Substitutions in a minibinder against a Nocardiaceae DinB family protein

The target was a DinB family protein from Nocardiaceae.

Target sequence: MVSVADESLAAIQAILSDMTAEQANRVPDLPGANSPYAIGAHCVGMADYWGGSLIAGLRIPRDRDSEFRAHGDPQQLCAELTRIRNELPQHVAIALTEGVRDRTPAGTTRGDTARTASATWMLLHIVRELSQHLGQLEIIRDVLSTDR

Starting binder sequence: MKEELMKEIREFMDKVFEEKGNESTEELFFTIYYRFAARFSLRFMPELQKEKGDPNLKEGDMTDDDLDKFDEVFDELLVDFVKLFIKVAKEYNQ

A model of the two together, with the target as the first chain:
Amino acid sequence: MVSVADESLAAIQAILSDMTAEQANRVPDLPGANSPYAIGAHCVGMADYWGGSLIAGLRIPRDRDSEFRAHGDPQQLCAELTRIRNELPQHVAIALTEGVRDRTPAGTTRGDTARTASATWMLLHIVRELSQHLGQLEIIRDVLSTDR
Amino acid sequence: MKEELMKEIREFMDKVFEEKGNESTEELFFTIYYRFAARFSLRFMPELQKEKGDPNLKEGDMTDDDLDKFDEVFDELLVDFVKLFIKVAKEYNQ
């Protein structure tokens, strides 16, 4: 669990760190796709929501919609991903020993799910989100390699 | 969408197992799982766009109901994915 999520985050960081700001902020020509920067911003906001606010009881503000409009320096985003990687073991430990500390976090996305889902489901959801978005970044990276 | 996705993923699985080096079964599973999850999302979006009549709809535009449907369909296919992975892994363990 922890190792899979951490490895996914590390791979996301590696892909983003190899991009120029122009590459990271470009929306690829794929159906419904987001820029690499927006994908990374969403991974940070998603992990802060399910792991930080719900599981760990932190009150981290979230605006899900703004994550998909985000643009900026991929190196700064990698620093936020490093923070998530450092916090992840504690969030997993809380989930396994206590469950969900705060079911009423700020930024009320997926409110019914936040109220009812198990801590185990929240951990698995984090893994799925990271895996989905890592896979999307891998596809984008491969496209950039062929387009030179 | 479901049948096309699973066919695509089977082809990718075959490639991964044929080209593998010393990777563990767990490493191979997640390599393929990352592709499955990504390809699912990329195939799901055009279907959602058609259903809602919005060809410009993006992931950020998904409502809580859309996200719930995404998760429900993904979870159904995940069972099929795991069964497929186990089957293919056994075939290559010969």
């Amino acid at each position: 669990m922890v190792s899979v999520a951490d490895e996914s985050l590390a791979a996301i960081q590696a892909i983003l760190s190899d991009m120029t700001a122009e590459q990271a902020n470009r929306v690829p020509d794929l159906p419904g796709a987001n820029s690499p920067y927006a994908i990374g911003a969403h991974c940070v906001g998603m992990a802060d929501y399910w792991g930080g606010s719900l599981i760990a009881g932190l009150r981290i503000p979230r605006d899900r919609d703004s994550e998909f409009r985000a643009h900026g320096d991929p190196q700064q985003l990698c620093a936020e991903l490093t923070r998530i990687r450092n916090e992840l073991p504690q969030h997993v430990a809380i989930a396994l020993t206590e469950g969900v500390r705060d079911r009423t976090p700020a930024g009320t996305t997926r409110g019914d799910t936040a109220r009812t889902a198990s801590a185990t489901w929240m951990l698995l959801h984090i893994v799925r989100e990271l895996s989905q978005h890592l896979g999307q970044l891998e596809i984008i990276r491969d496209v950039l390699s062929t387009d030179r | 969408m479901k049948e096309e996705l699973m066919k695509e993923i089977r082809e990718f699985m075959d490639k991964v197992f044929e080209e593998k080096g010393n990777e563990s079964t767990e490493e191979l599973f997640f390599t393929i799982y990352y592709r499955f999850a990504a390809r699912f999302s990329l195939r799901f979006m055009p279907e959602l766009q058609k259903e809602k009549g919005d060809p410009n709809l993006k992931e950020g535009d998904m409502t809580d109901d859309d996200l719930d449907k995404f998760d429900e369909v993904f979870d159904e296919l995940l069972v099929d994915f795991v069964k497929l992975f186990i089957k293919v892994a056994k075939e290559y363990n010969q």

Nothing was measured in the lab, and every structure and effect described here came from computational prediction.

The first variant, L57I/F70W, used the starting binder as its template. L57, in the loop between binder helices 2 and 3, had no consistent target contact, while F70 in helix 3 lay against target R128. The pair was predicted to destabilize the complex. I57 grazed target G32, and W70 moved to target Q132, donating a hydrogen bond as binder S41 lost its packing there. The larger indole may have crowded its neighbors, though the two substitutions were not tested separately.

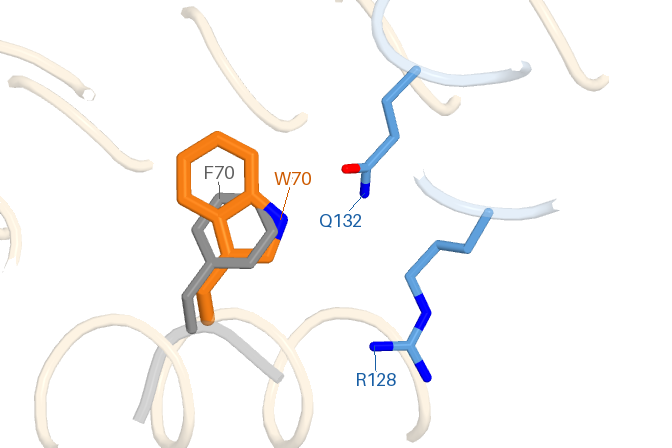
F70W near target R128 and Q132, with the old side chain in gray, the new one in orange and target residues in blue. In every panel, a dashed line is a polar contact in that particular model; the description keeps to bonds found in a majority of the models.

L57T/G60W altered the same free leucine and a loop glycine that only brushed target R64, D65 and F68. The calculation disfavored it. T57 skimmed target G32, while W60 rested against target N34 and F68 and made a backbone hydrogen bond to R64. These added contacts did not explain the result, although losing glycine's flexibility may have strained the loop.

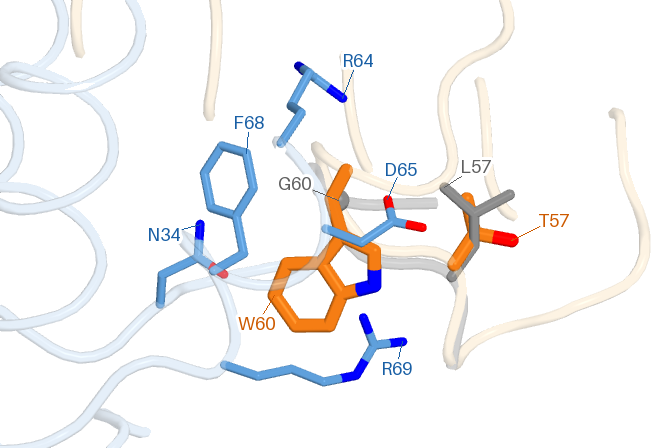
G60W and L57T with target N34, R64, D65, F68 and R69.

L67Y replaced a helix 3 leucine that touched target R64 and R110, and was expected to reduce affinity. The tyrosine kept both contacts and added a hydrogen bond to R64, but binder E59 lost its backbone hydrogen bond to that arginine. The ring may have traded one bond for another while fitting less well than leucine.

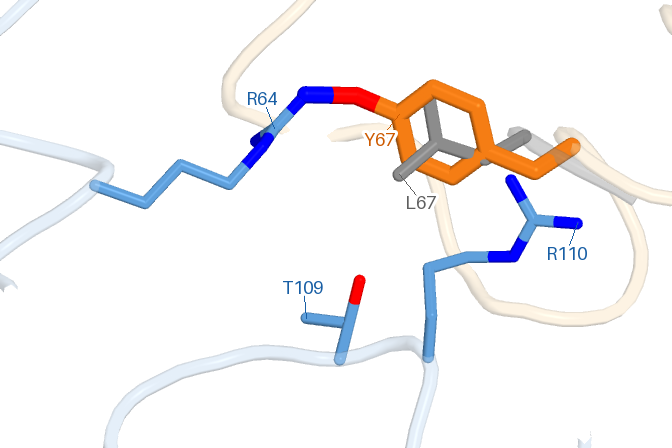
L67Y with target R64, T109 and R110.

In binder helix 2, Y33R changed a tyrosine that leaned on target S131. This variant was disfavored by the calculation. R33 made only glancing contact with target R128 and S131. A flexible, positive side chain near another arginine was probably a poor substitute for a flat ring.

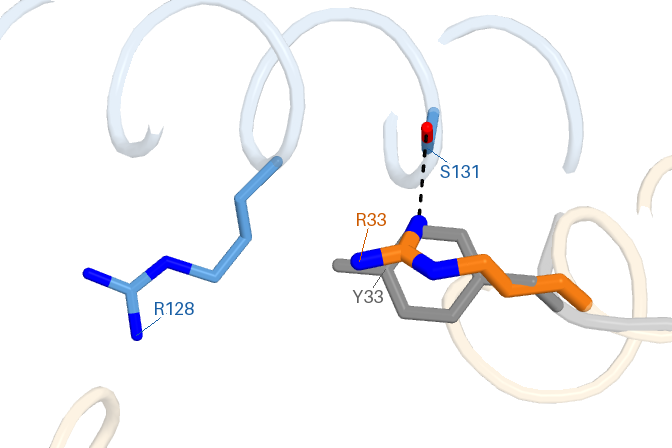
Y33R with target R128 and S131.

D71N targeted the helix 3 aspartate that formed salt bridges with target R110 and R128. It was predicted to destabilize the complex severely. No reliable bound arrangement emerged, so new contacts could not be read. Asparagine is nearly the same size as aspartate but neutral, which suggested that the charge between the two arginines mattered.

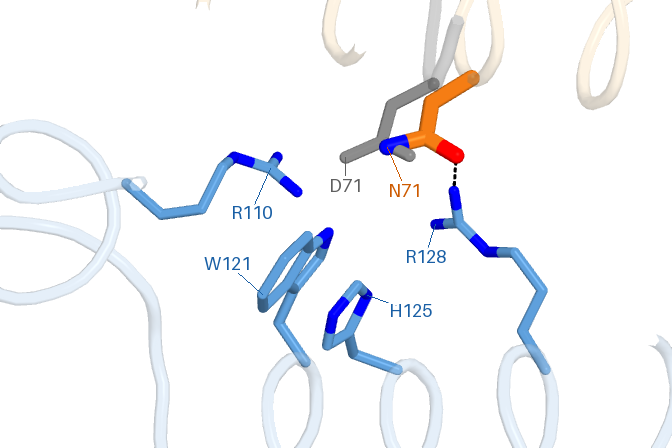
D71N with target R110, W121, H125 and R128.

D71P put proline in place of the same doubly bridged aspartate. Affinity was expected to fall, though less sharply than with asparagine. P71 touched target R128 without either salt bridge, and new contacts appeared elsewhere, including a hydrogen bond from binder D68 to target T113. Lost charge was again the likely cost, but the contacts did not establish why a helix-disrupting proline was the milder change.

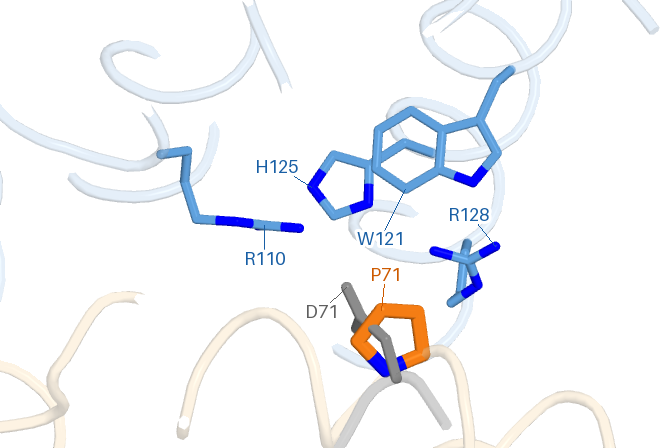
D71P with target R110, W121, H125 and R128.

D64E lengthened a helix 3 aspartate that lay against target R110 and hydrogen-bonded to its backbone. The calculation disfavored the longer acid. E64 bonded to the backbone of target D112 instead, close to that residue's own negative charge, and binder E59 lost its hydrogen bonds to target N34 and R64. The extra methylene seemed to carry the carboxylate past its original partner toward a repulsive neighbor.

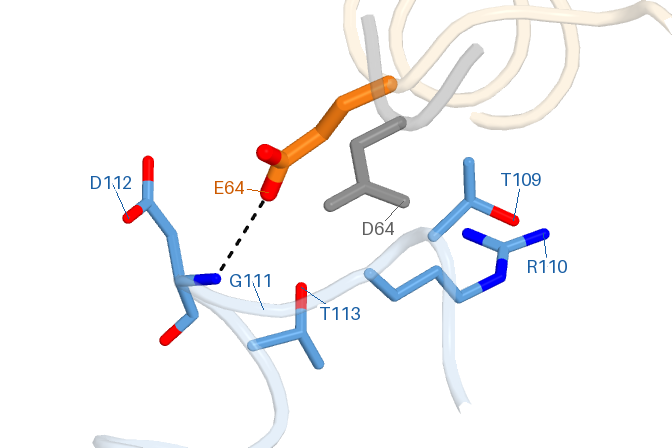
D64E with target T109, R110, G111, D112 and T113.

A38E/K58R changed a helix 2 alanine that sat against target G135 and Q136, along with a loop lysine that had no lasting contact. Predicted affinity was essentially unchanged. E38 kept the G135 contact but approached the like charge of target E138, and binder S41 lost its hydrogen bond to Q136. R58 reached target G32 and bonded to the backbone of A33. Gains and losses may have canceled, and neither substitution was kept.

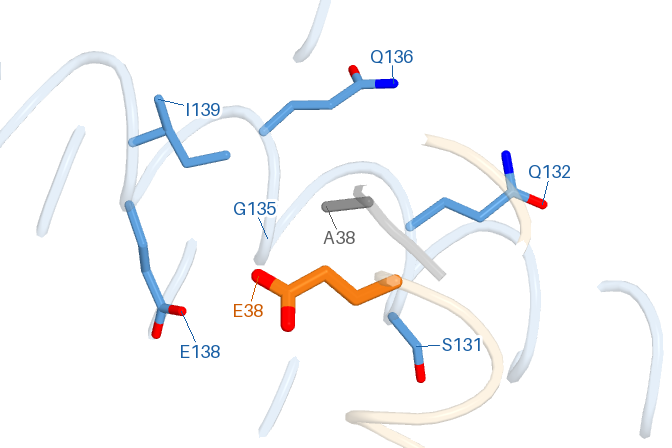
A38E with target S131, Q132, G135, Q136, E138 and I139.

F74I replaced a helix 3 phenylalanine in contact with target R128. The calculation showed no clear preference, and the template stayed the same. Isoleucine also lay against R128, suggesting that a nonpolar side chain could serve here without being aromatic.

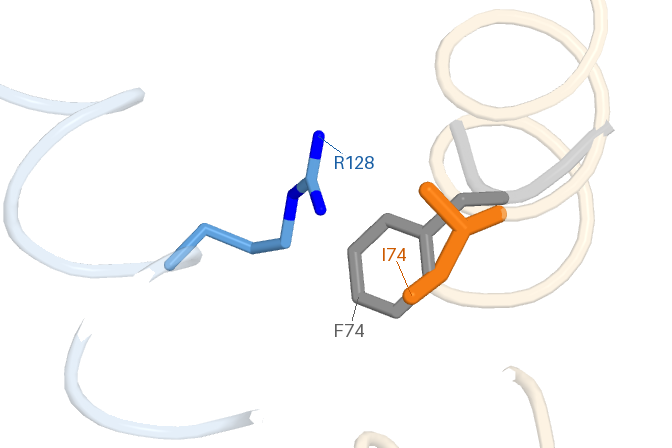
F74I with target R128.

L42F changed a helix 2 leucine that only just reached target P31 and I139. It was predicted to stabilize the complex greatly, and this variant became the template. F42 nestled among target L30, A33, Q136 and I139, while binder R39 gained contact with I139 and M45 with target G32. The broad ring probably filled a largely nonpolar space between a target loop and helix that leucine had left partly empty.

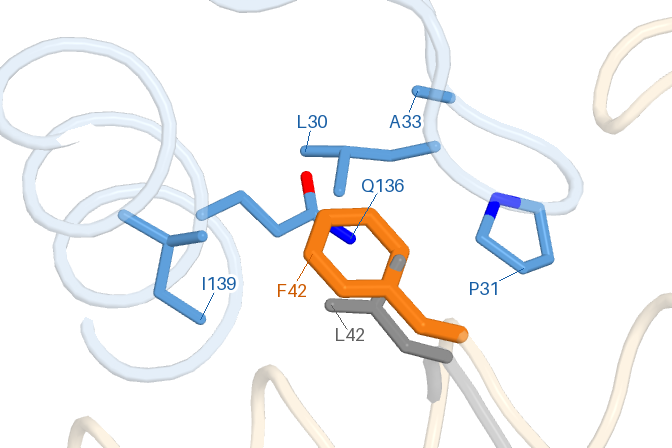
L42F with target L30, P31, A33, Q136 and I139.

On the L42F template, A38L/F70M replaced the alanine against target G135 and Q136 and the phenylalanine that now touched both R128 and Q132. The pair was expected to reduce affinity. The binder shifted on the target, with L38 contacting S131 and forming a backbone hydrogen bond to it, and M70 scarcely reaching its two partners. Leucine may have been too bulky for the close approach to G135, but the loss of the ring at 70 could also have contributed.

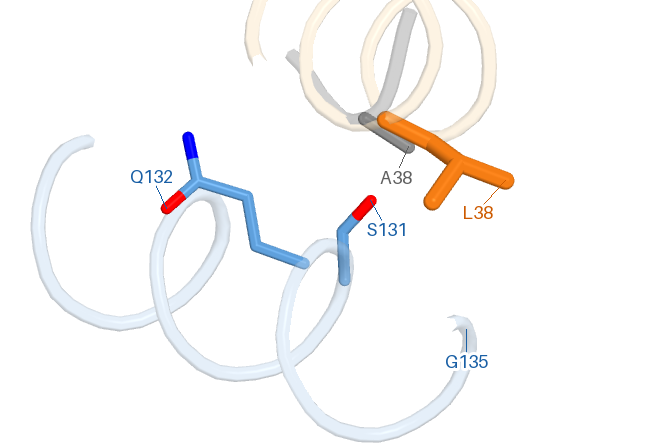
A38L with target S131, Q132 and G135, the old binder overlaid on the new pose.

E59D/D64N altered two binder acids. Loop residue E59 had hydrogen-bonded to target N34, made a backbone hydrogen bond to R64 and touched F68, while binder D64 held the backbone of target R110. The complex was predicted to be less stable. D59 kept the R64 and F68 contacts and formed a salt bridge with R64, but no longer bonded to N34. N64 kept the aspartate's contacts. Either the shorter reach at 59 or the missing charge at 64 could have been responsible.

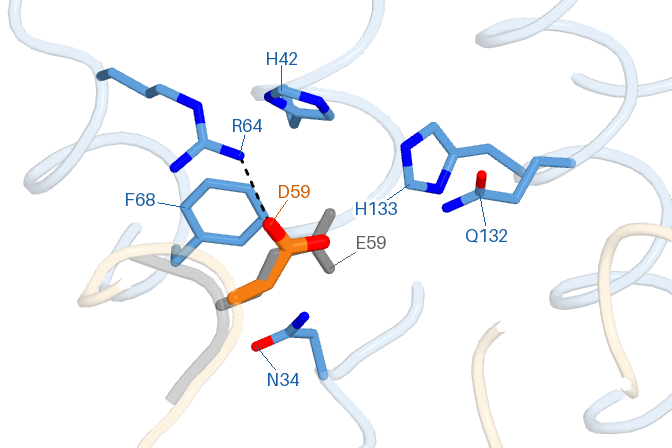
E59D with target N34, H42, R64, F68, Q132 and H133.

D71H returned to the aspartate bridging target R110 and R128, and was disfavored by the calculation. Histidine touched R128 but formed neither salt bridge, and binder E59 lost its bonds to target N34 and R64 as the loop contacts rearranged. Like asparagine and proline, histidine offered no negative charge, the simplest explanation for all three results.

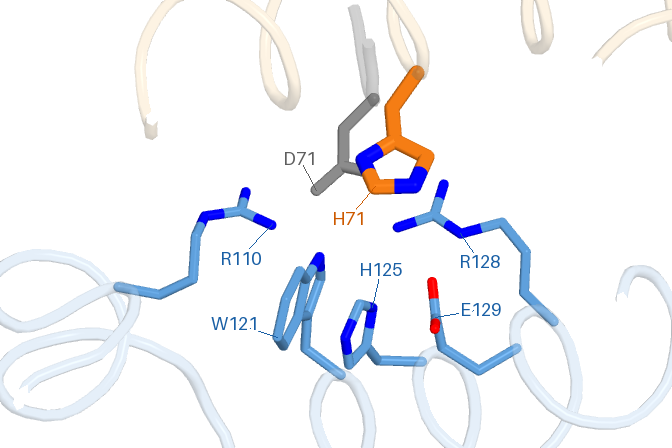
D71H with target R110, W121, H125, R128 and E129.

L67I exchanged the leucine touching target R64 and R110 for its isomer. A drop in affinity was expected. I67 retained only R110, and binder E59 lost its hydrogen bond to target N34. Together with L67Y, this suggested that the site depended on leucine's particular shape, with either replacement disturbing the nearby binder loop.

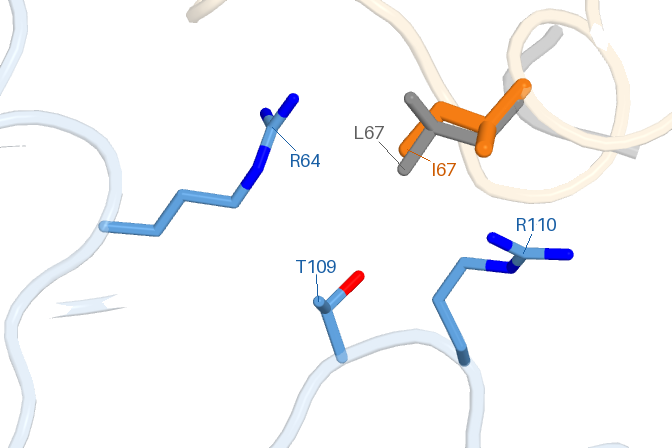
L67I with target R64, T109 and R110.

A38T/F70Y added hydroxyl-bearing side chains where alanine had met target G135 and Q136 and phenylalanine had met R128 and Q132. The variant was predicted to destabilize the complex. T38 kept only G135, while Y70 stayed against R128 and hydrogen-bonded to Q132. Binder R35 and R39 lost target I139, and F42 lost L30. The branched threonine may have nudged helix 2 away, although its effect could not be separated from the tyrosine's.

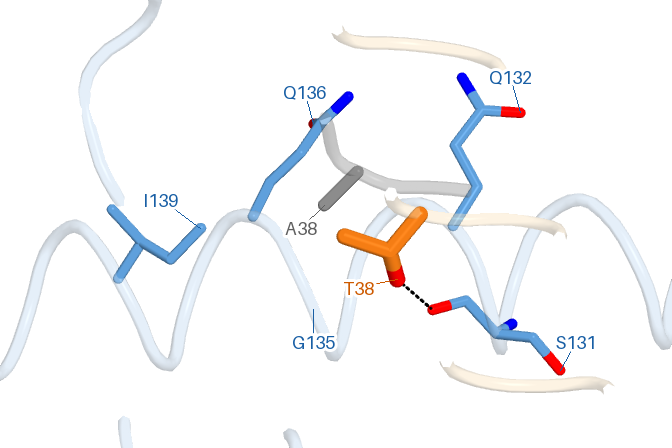
A38T with target S131, Q132, G135, Q136 and I139.

F42R replaced the ring seated among target L30, A33, Q136 and I139. The calculation strongly disfavored it. R42 merely grazed I139, and binder R35 and R39 lost their contacts with that residue too. A charged, flexible side chain apparently could not fill this site, consistent with phenylalanine's advantage over leucine coming from nonpolar packing.

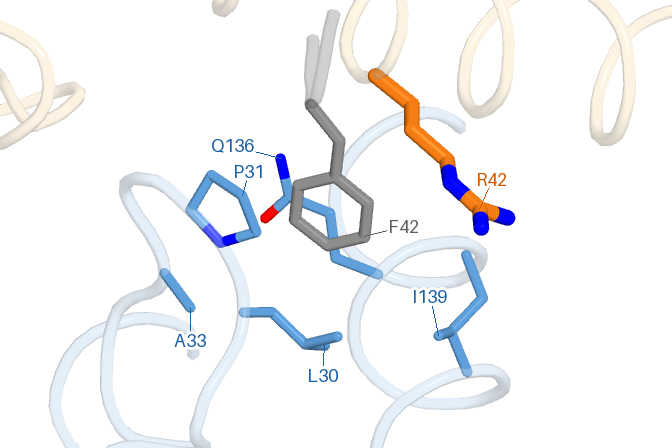
F42R with target L30, P31, A33, Q136 and I139.

F30H changed a helix 2 phenylalanine that rested on target V4. Little effect on affinity was predicted, and the template was retained. H30 had no persistent target contact, and binder Y34 lost its hydrogen bond to target S8. These peripheral interactions therefore seemed to contribute little.

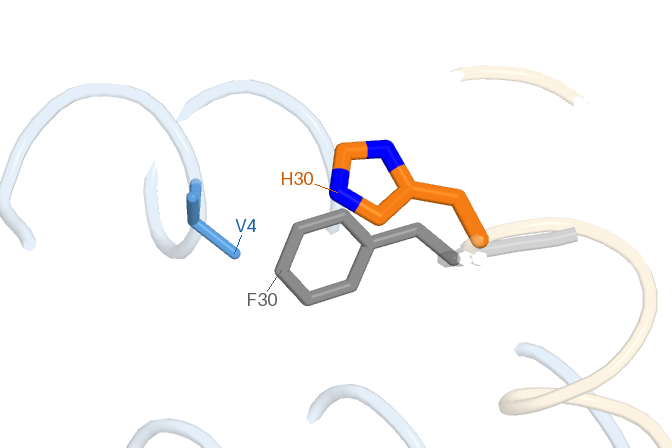
F30H with target V4.

Y34R/R39L changed two helix 2 residues. Binder Y34 had hydrogen-bonded to target S8 and touched S131 and L134, while R39 had lain against I139. The pair was expected to enhance affinity and became the new template. R34 gave up the S8 bond but stretched along target S131, L134 and G135 to form a salt bridge with E138, whereas L39 made only faint contact with I139. The new charge pair was a plausible source of the gain, but neither substitution was tested alone.

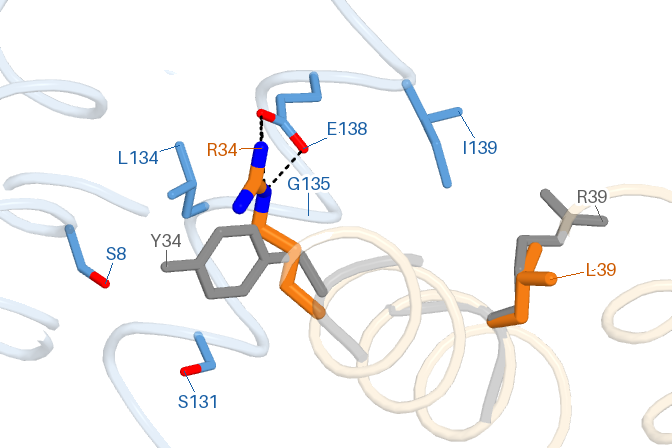
Y34R and R39L with target S8, S131, L134, G135, E138 and I139.

The best design overall thus carried Y34R/R39L/L42F. It was strongly favored over the starting binder by the calculation, and its interface was predicted with confidence.

Final binder sequence: MKEELMKEIREFMDKVFEEKGNESTEELFFTIYRRFAALFSFRFMPELQKEKGDPNLKEGDMTDDDLDKFDEVFDELLVDFVKLFIKVAKEYNQ

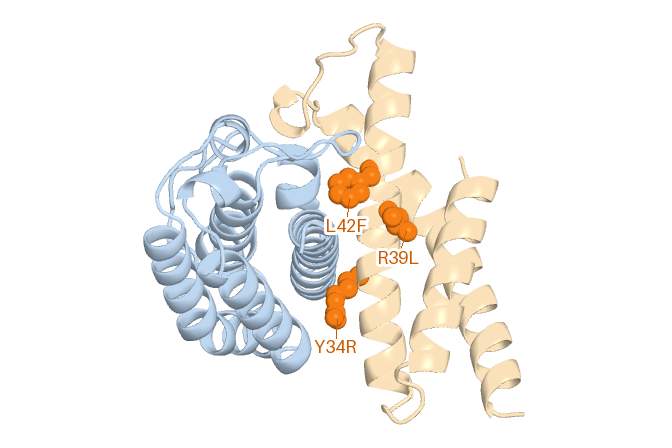
The whole final complex, with the target in pale blue, the binder in pale orange and side chains that differ from the start as orange spheres.

The predictions favored a binder with two main anchors: phenylalanine at 42, filling the site lined by target L30, A33, Q136 and I139, and aspartate at 71, bridging target R110 and R128. Arginine at binder position 34, reaching target E138, was favored in combination with leucine at 39. Around these, the calculations preferred the binder's Y33 against target S131, the short D64 at the R110 backbone and L67 between target R64 and R110. They also supported keeping binder A38, E59, G60 and F70, though those were changed only in pairs. Binder positions 30 and 74 tolerated histidine and isoleucine, respectively.

The changes the predictions argued against most strongly were putting arginine in the nonpolar site at 42 and removing the negative charge at 71. They also discouraged extending an acid toward target D112 and, less certainly, placing leucine or threonine opposite target G135. Extra hydrogen bonds from larger aromatic side chains at binder positions 60, 67 and 70 appeared only in disfavored variants, so a new contact alone was a poor guide to predicted affinity.